Interviewer: The target is a bacterial DUF433 domain-containing protein: MDWRDHIETMPDRMMGKPVLKGTRLTVEIILDWLAAGWSEADLFENYPSLTPDGLRAIYAFASEAVHDRAMAA

The starting binder is an antibody Fv: VH: QVQLQESGPGLVKPSQTLSLSCTVSGGSISARGYEWSWIRQYPGKGLEWIGYILRKDKTEYNPSLKSRITISQHTSENQFSLKLNSVTVADTAVYYCARHRLPDGPYPGFDIWGQGTMVTVSS VL: QSVLTQPPSASGSPGQSVTISCTGTSSDSGSKNYVSWYQHHPGKAPKLIISENSKRPSGVPDRFSGSKSGNTASLTVSGLQAEDEAEYYCSSYVNHLRMVFGGGTKLTVL

This is the structural model for those sequences.
């Protein structure tokens, strides 16, 4: 899974936060709901823009971000 | 056109539970892309967000009120409700229900509001 | 308590412009969180007038404009009319999922 196929950053959309391509759905809000105890099924039910591949890309994005932060420290 | 209307008692005694209902007409409470919210306004003061509910009974509450709040969906009646336990005079306010469009849709915000219902907490 | 600070009042004469500020902390409203604005005439329902810092929903006159720089959002009402006399509230997400309103600004048209 290459998250770069699914996630983009646009200065004029969601104030530059990473989003699923072609949507306004931020990586951050999806991760926040998961951290609050939502299931993947709950996310799909409430967010029409979210696809299974999009969600997998969000996990891959987060994994790389964690890796990059650890290496920078 | 989607419309929201609050209903419930206008007078509640201290220590009782405030119960309000919001009826959705011209649309469905099960529609995707929305949060269904309660907001109140104290006399002579500003708006305070109480909490919201999304599909599948997912809720988020104002932390200052969380221990006393329950927001529920009643899909068969096309309604959602607020219960606020152990009320005091400080809970006297106009209570609004409102629809908030989720950020992944156009023009996020509280785009549809009820007219508000005054609730007085007094013995 | 509000984490979005607004002046309690503002005023202007008909035809003038008035700007109302809404300032959050970097951790609360954040420079990357959208702000929305609501107009509230007493006895009526509040009305969304600005979404996403600067966008007007359908039916909102173009004399209402919004902007945001850092932690401060601004609502400007140009060409003031008597009907613009109302309370104005900003709102934003806090801690990603929770909502907050500013304390409100009473706009008086002189």
């Amino acid at each position: 899974m290459d998250w770069r196929d699914h996630i983009e950053t646009m200065p004029d959309r969601m104030m530059g936060k990473p989003v699923l391509k072609g949507t306004r759905l931020t990586v951050e809000i999806i991760l926040d709901w998961l951290a609050a105890g939502w299931s993947e099924a709950d996310l799909f039910e409430n967010y029409p823009s979210l696809t299974p591949d999009g969600l997998r890309a969000i996990y891959a994005f987060a994994s790389e971000a964690v890796h990059d932060r650890a290496m920078a420290a | 056109q989607v419309q929201l209307q609050e209903s419930g008692p206008g007078l509640v005694k201290p220590s009782q539970t405030l119960s309000l209902s919001c009826t959705v007409s011209g649309g469905s409470i099960s529609a995707r892309g929305y949060e269904w919210s309660w907001i109140r306004q104290y006399p002579g003061k500003g708006l305070e967000w109480i909490g919201y509910i999304l599909r599948k009974d997912k809720t988020e509450y104002n932390p200052s009120l969380k221990s006393r709040i329950t927001i529920s969906q009643h899909t068969s009646e096309n309604q959602f409700s607020l219960k606020l336990n152990s009320v005091t005079v400080a809970d006297t306010a106009v209570y609004y229900c409102a629809r908030h469009r989720l950020p992944d849709g156009p023009y996020p915000g509280f785009d549809i509001w009820g007219q508000g219902t005054m609730v007085t907490v007094s013995s | 308590q509000s984490v979005l600070t607004q002046p309690p009042s503002a005023s202007g004469s008909p035809g003038q412009s008035v700007t109302i500020s809404c300032t959050g902390t970097s951790s609360d409203s954040g420079s990357k969180n959208y702000v929305s604005w609501y107009q509230h005439h007493p006895g009526k329902a509040p009305k969304l007038i600005i979404s996403e810092n600067s966008k007007r929903p359908s039916g909102v006159p173009d004399r209402f404009s919004g902007s945001k720089s850092g932690n401060t959002a601004s609502l400007t009402v140009s060409g003031l009319q008597a009907e613009d006399e109302a309370e104005y509230y900003c709102s934003s997400y806090v801690n990603h999922l929770r909502m907050v309103f500013g304390g409100g600004t009473k706009l008086t048209v002189l």

Where do they meet?

Designer: On helical residues including D32, W33, D42 and E45, and loops carrying M14 to K17, R24 to T26, W38 and Y47. Target residues go unprefixed, while H: and L: mark the binder's heavy and light chains, each numbered sequentially. All structures and outcomes here are computed predictions, unverified by measurement.

Interviewer: Are H:P103R, H:P108S and L:L97V together likely to strengthen binding?

Designer: No, they probably weaken it. In CDR-L3, L:L97 rests against D32 and W33, and the shorter valine may not reach as well. Both CDR-H3 prolines only graze the target but could shape their loop. The variant has no reliable pose, so the cause stays open.

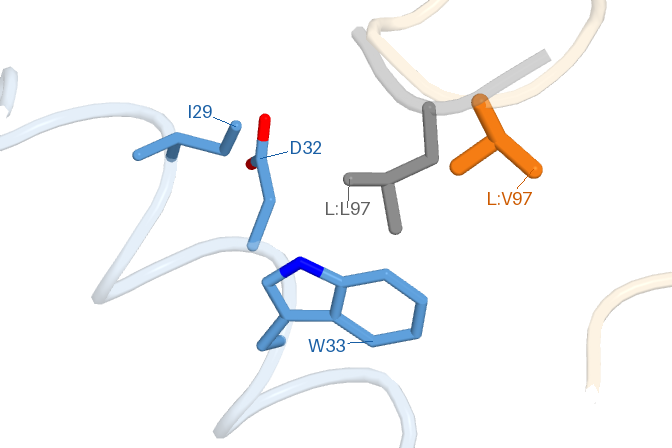
L:L97V near D32 and W33, with the old side chain gray, the new one orange and target residues blue. The close-ups each come from a single predicted structure, whose polar contacts are dashed; the text follows the consensus of the predictions, so the two can differ.

Interviewer: Categorise H:P103E with L:H96N: affinity-enhancing, affinity-reducing or affinity-neutral.

Designer: Predicted to be affinity-enhancing. Where proline brushed M14, R24 and I29, glutamate lies along Y47, P48 and S49, hydrogen bonding to S49 and its backbone. L:N96 keeps the histidine's hydrogen bond to D32 but gives up E28. The new CDR-H3 anchor may explain the gain, though neither edit is isolated. This becomes the working design, and each variant is compared with the current one.

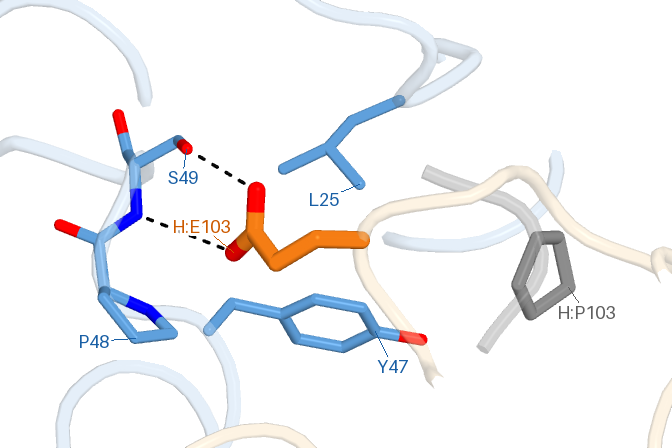
H:P103E beside Y47, P48 and S49.

Interviewer: Rate H:R32G, H:E103R and L:Y34P as a modification.

Designer: Very harmful, most likely, and no convincing pose emerges. In CDR-H1, H:R32 hydrogen bonds to the backbone of F44 and E45. In CDR-L1, L:Y34 covers M14 and M15 and bonds to their backbone. Glycine and proline lack those side-chain donors, and the glutamate facing S49 goes too, so several anchors are at risk together.

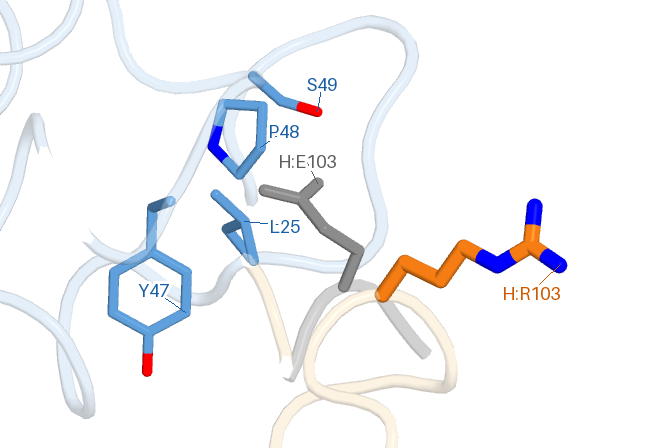
H:E103R near Y47, P48 and S49.

Interviewer: Would H:R32I with H:K56I strengthen binding?

Designer: No, it probably weakens it greatly. Isoleucine cannot reproduce H:R32's hydrogen bonds, and CDR-H2's H:K56 sits against E45. Removing positive charges around that glutamate plausibly hurts, though the variant's placement is too uncertain to confirm it.

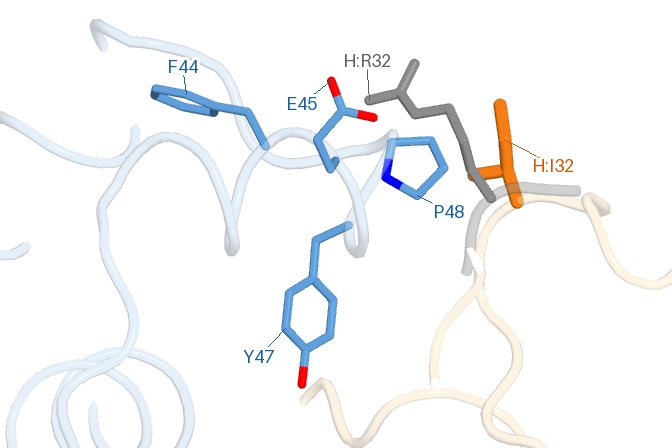
H:R32I near F44, E45 and P48.

Interviewer: How would you categorise H:Y52I with H:R55L?

Designer: Strongly affinity-reducing, by prediction. In CDR-H2, H:Y52 leans on W33 and H:R55 forms a salt bridge with E45. No dependable pose remains, but aliphatic replacements offer neither an aromatic face for the tryptophan nor a charge for the glutamate.

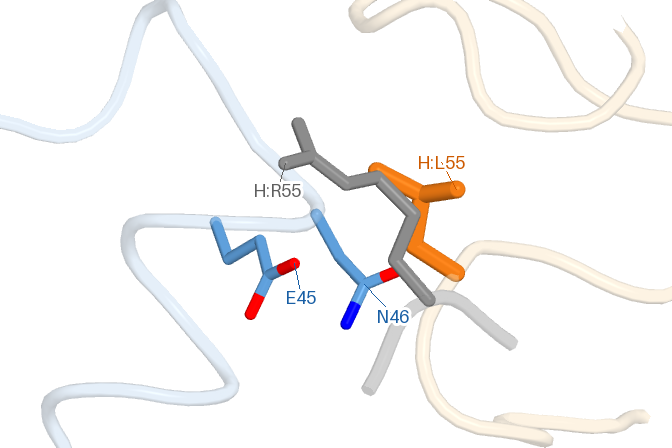
H:R55L near E45 and N46.

Interviewer: How do H:K58Y and H:D104T rate?

Designer: Most likely very harmful. CDR-H2's H:K58 lays its chain against W38 and pairs its charge with D42, a pairing tyrosine cannot make. CDR-H3's H:D104 bonds to R24 through its backbone, which threonine could retain, but the nearby negative charge disappears. Without a trustworthy pose, both explanations are inferences.

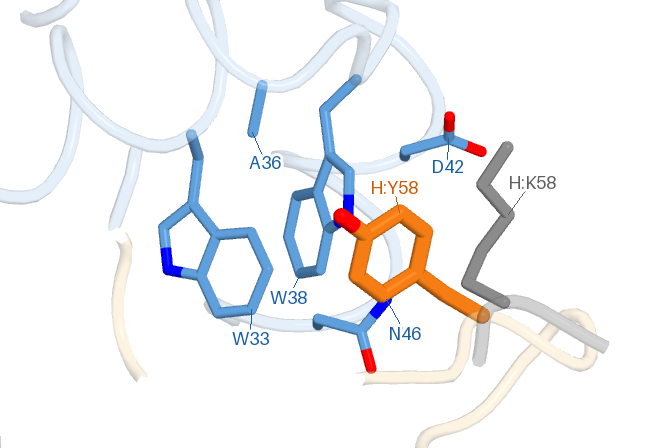
H:K58Y near W38 and D42.

Interviewer: Are H:Y52L, H:P106W and L:K32W likely to improve binding?

Designer: No, expect it to be far weaker, with no settled pose. The ring against W33 is lost again. H:P106 nestles against M14, T26 and I29, where tryptophan may be too bulky. CDR-L1's L:K32 bonds to K17 through its backbone, so that edit's effect is harder to read.

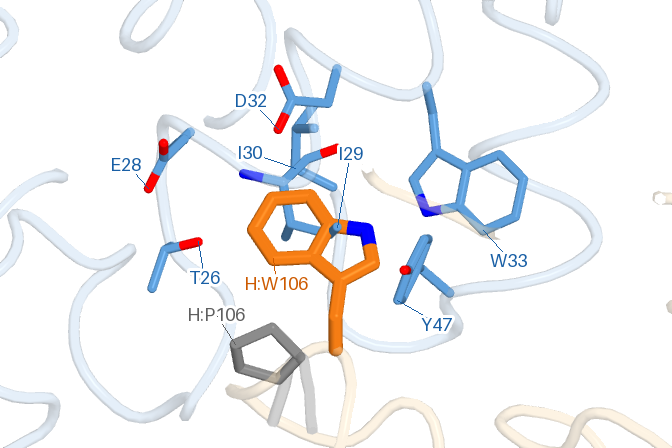
H:P106W near T26, I29 and W33.

Interviewer: Categorise H:G33L with H:D104N.

Designer: Affinity-reducing in the prediction. The CDR-H1 glycine hardly reached N46, whereas leucine meets P48. However, H:E103 stops resting on P48 and S49, H:R32 loses its bond to F44, and H:N104 only skims R24, without the backbone bond. The new contact seems to come at the expense of existing ones.

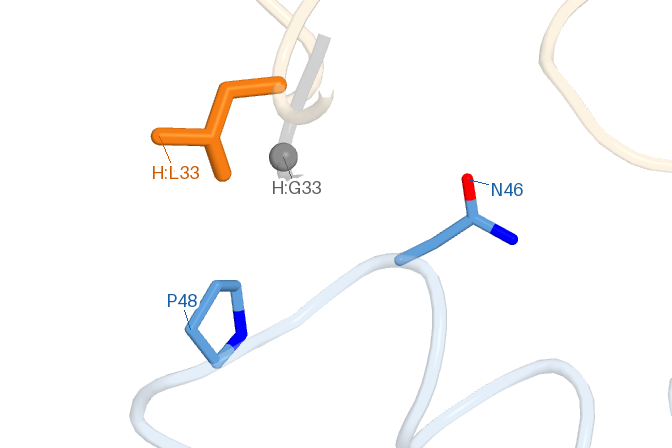
H:G33L beside N46 and P48.

Interviewer: Rate H:L54Y, H:K58L and L:K32D.

Designer: Severely harmful, most likely. CDR-H2's H:L54 fits against W38 and N46, where tyrosine could crowd it. Leucine at H:58 cannot pair with D42, and aspartate reverses the charge of a residue bonded to K17. The binder cannot be placed with confidence, so blame stays unassigned.

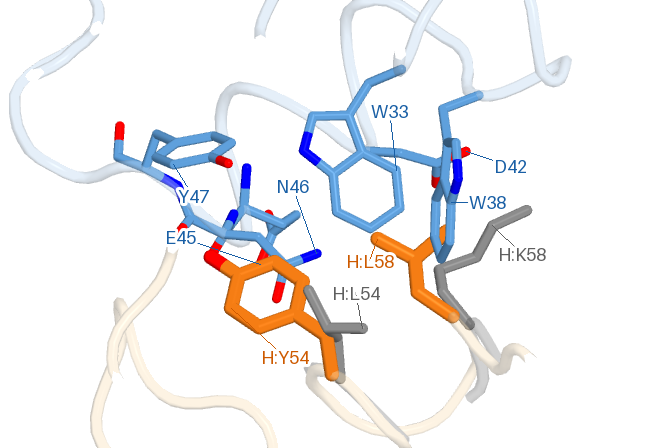
H:L54Y and H:K58L near W38, D42 and N46.

Interviewer: Should H:L102D, H:E103Q and L:S31Y strengthen binding?

Designer: No, they probably weaken it sharply, and the pose is unresolved. CDR-H3's H:L102 sits on N46 and Y47, where aspartate would put a charge against an aromatic surface. Glutamine could still hydrogen bond to S49, and CDR-L1's L:S31 scarcely meets M15. I suspect the leucine loss, but nothing isolates it.

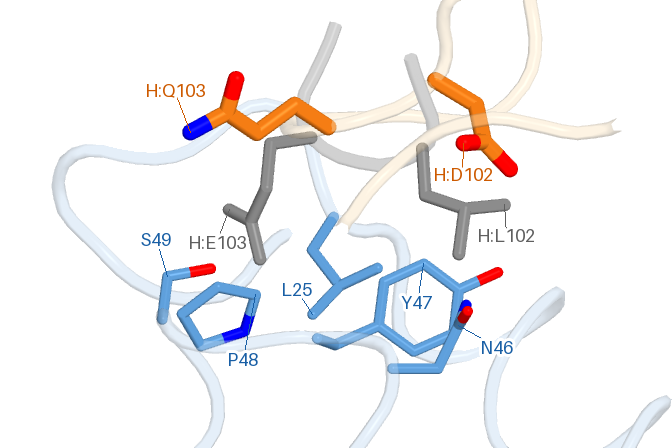
H:E103Q and H:L102D near N46, Y47 and S49.

Interviewer: Which category fits H:G33R with H:E103K?

Designer: Affinity-reducing, as modelled. H:R33 reaches P48, unlike glycine, but H:K103 finds no lasting partner where glutamate held Y47 to S49. The H:R32 bond to F44 and the H:D104 bond to R24 also vanish. Gains elsewhere, including a salt bridge from H:K56 to E45, apparently fail to compensate.

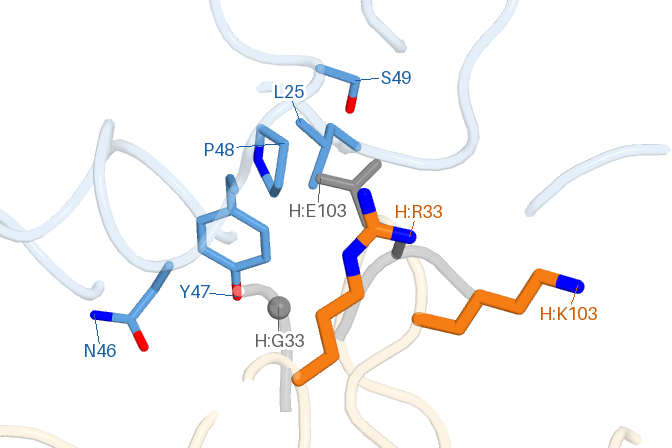
H:E103K and H:G33R near Y47, P48 and S49.

Interviewer: What is your rating for H:E103R with H:P106G?

Designer: Beneficial, most likely, and it becomes the working design. Arginine trades the S49 bonds for one from its own backbone to Y47. Glycine gives up proline's packing and just brushes M14 and R24. Meanwhile H:L102 gains W33, H:D104 settles against R24 and H:K56 pairs with E45, although H:R32 and L:Y34 lose hydrogen bonds.

Glycine may let CDR-H3 reseat itself. Arginine at H:103 also appeared in poorer variants, so its value may depend on the accompanying edits.

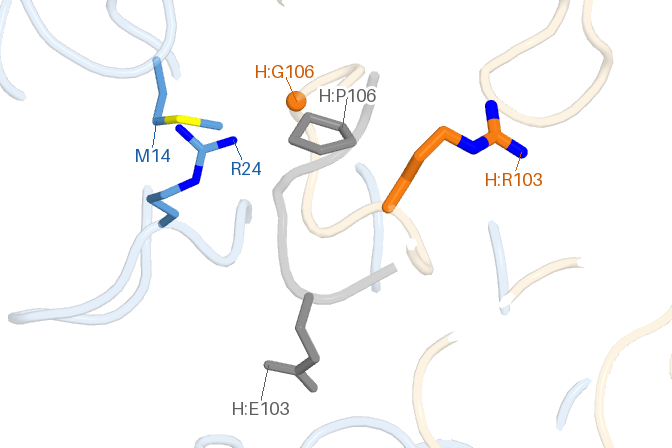
H:E103R and H:P106G with M14 and R24.

Interviewer: Is H:R55K with H:D104Y likely to strengthen binding?

Designer: No, it probably weakens it a great deal. H:D104 now forms a salt bridge with R24. Tyrosine keeps its L25 contact and its backbone bond to T26, and adds Y47, but loses that bridge. H:K55 stays positive yet hardly reaches E45, losing arginine's bridge too. Reach and geometry seem to matter alongside charge.

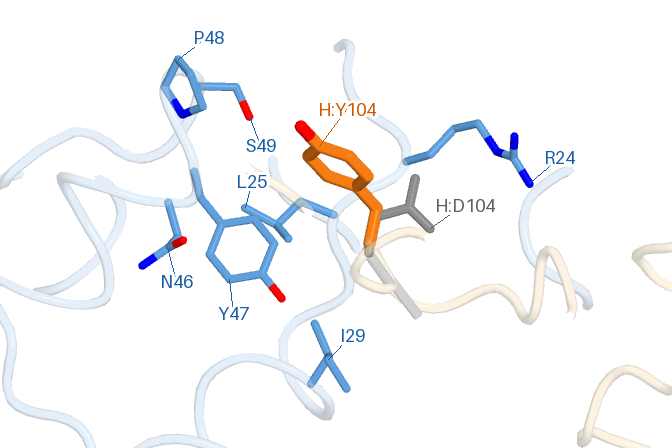
H:D104Y near R24, L25 and Y47.

Interviewer: Categorise H:L102G with H:G106A.

Designer: Predicted to be strongly affinity-reducing. Leucine spanned W33, N46 and Y47, while glycine holds nothing steadily. Alanine loses even the faint contact with M14 and R24. The H:R103 bond to Y47 and the H:K56 salt bridge go as well. Despite new CDR-H2 contacts with N46, CDR-H3 appears to lose its seat.

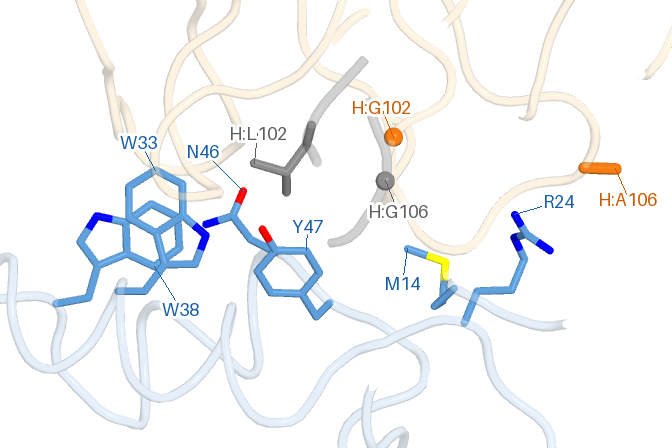
H:L102G and H:G106A near R24, W33 and Y47.

Interviewer: Rate H:D104P with L:Y34F.

Designer: Very harmful, most likely, with no credible pose. Proline has no charge for R24 and no backbone NH, which may threaten the bond to T26. Phenylalanine keeps the ring that covers M14 and M15, so it looks milder, though the two are not separated.

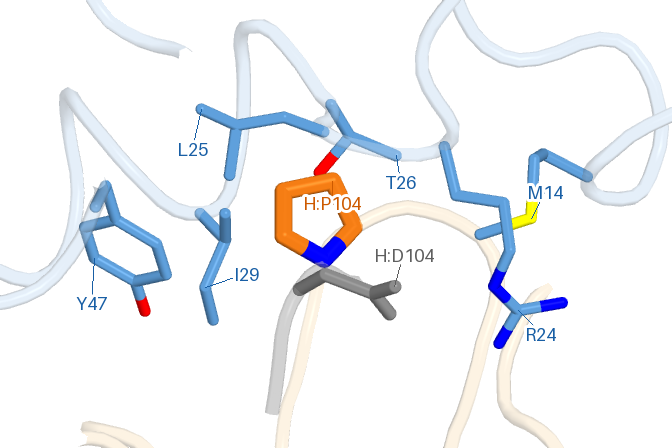
H:D104P near R24, L25 and T26.

Interviewer: Are H:E35L, L:K32R and L:N95S likely to strengthen binding?

Designer: Yes, likely, and all are kept. L:R32 retains lysine's bonds to the M15 backbone and to K17, adds one to the G16 backbone and lies against K17. Guanidinium suits a run of backbone carbonyls. CDR-H1's H:35 loses its faint touch on W33, while CDR-L3's L:95 goes from no steady contact to grazing D32. Elsewhere, H:E60 meets W33 and H:R103 meets I29. L:K32R offers the clearest explanation, but may share the credit.

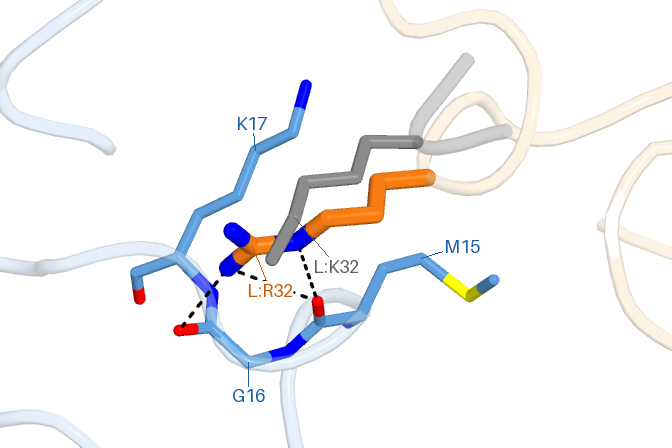
L:K32R beside M15, G16 and K17.

Interviewer: Which design comes out best?

Designer: That one, carrying H:E35L, H:P103R, H:P106G, L:K32R, L:N95S and L:H96N relative to the start. It is predicted to bind far better, with moderate confidence in the interface. Its sequence is: VH: QVQLQESGPGLVKPSQTLSLSCTVSGGSISARGYLWSWIRQYPGKGLEWIGYILRKDKTEYNPSLKSRITISQHTSENQFSLKLNSVTVADTAVYYCARHRLRDGGYPGFDIWGQGTMVTVSS VL: QSVLTQPPSASGSPGQSVTISCTGTSSDSGSRNYVSWYQHHPGKAPKLIISENSKRPSGVPDRFSGSKSGNTASLTVSGLQAEDEAEYYCSSYVSNLRMVFGGGTKLTVL

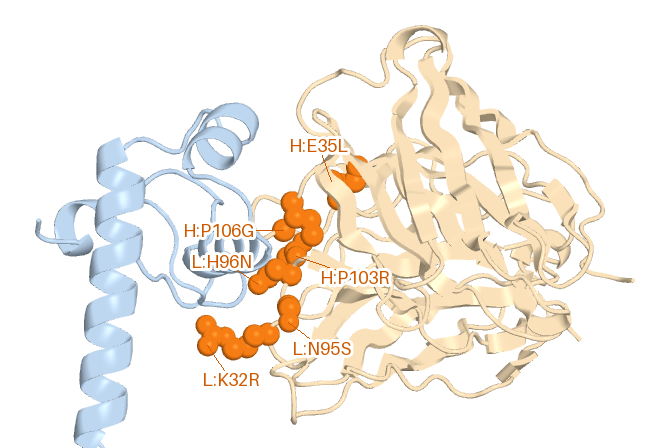
The whole final complex, with the target pale blue, the binder pale orange and side chains that differ from the start as orange spheres.

Interviewer: What does this target want from a binder?

Designer: The predictions favor complementary charges: H:R55 and H:K58 facing E45 and D42, and H:D104 and L:E52 facing R24. They favor hydrophobic cover from H:Y52, H:L54, H:L102 and L:L97 over W33, W38 and Y47, and from L:Y34 over M14 and M15. Hydrogen bonds complete the interface, with H:R32 and L:R32 reaching target backbone and L:N96 meeting E28 and D32. In CDR-H3, arginine at H:103 fares best alongside glycine at H:106.

The predictions argue against removing those salt bridges, stripping H:102 of its leucine, replacing the ring at H:52 or adding bulk at H:33 or H:106. Since every variant combines edits, these preferences remain inferences.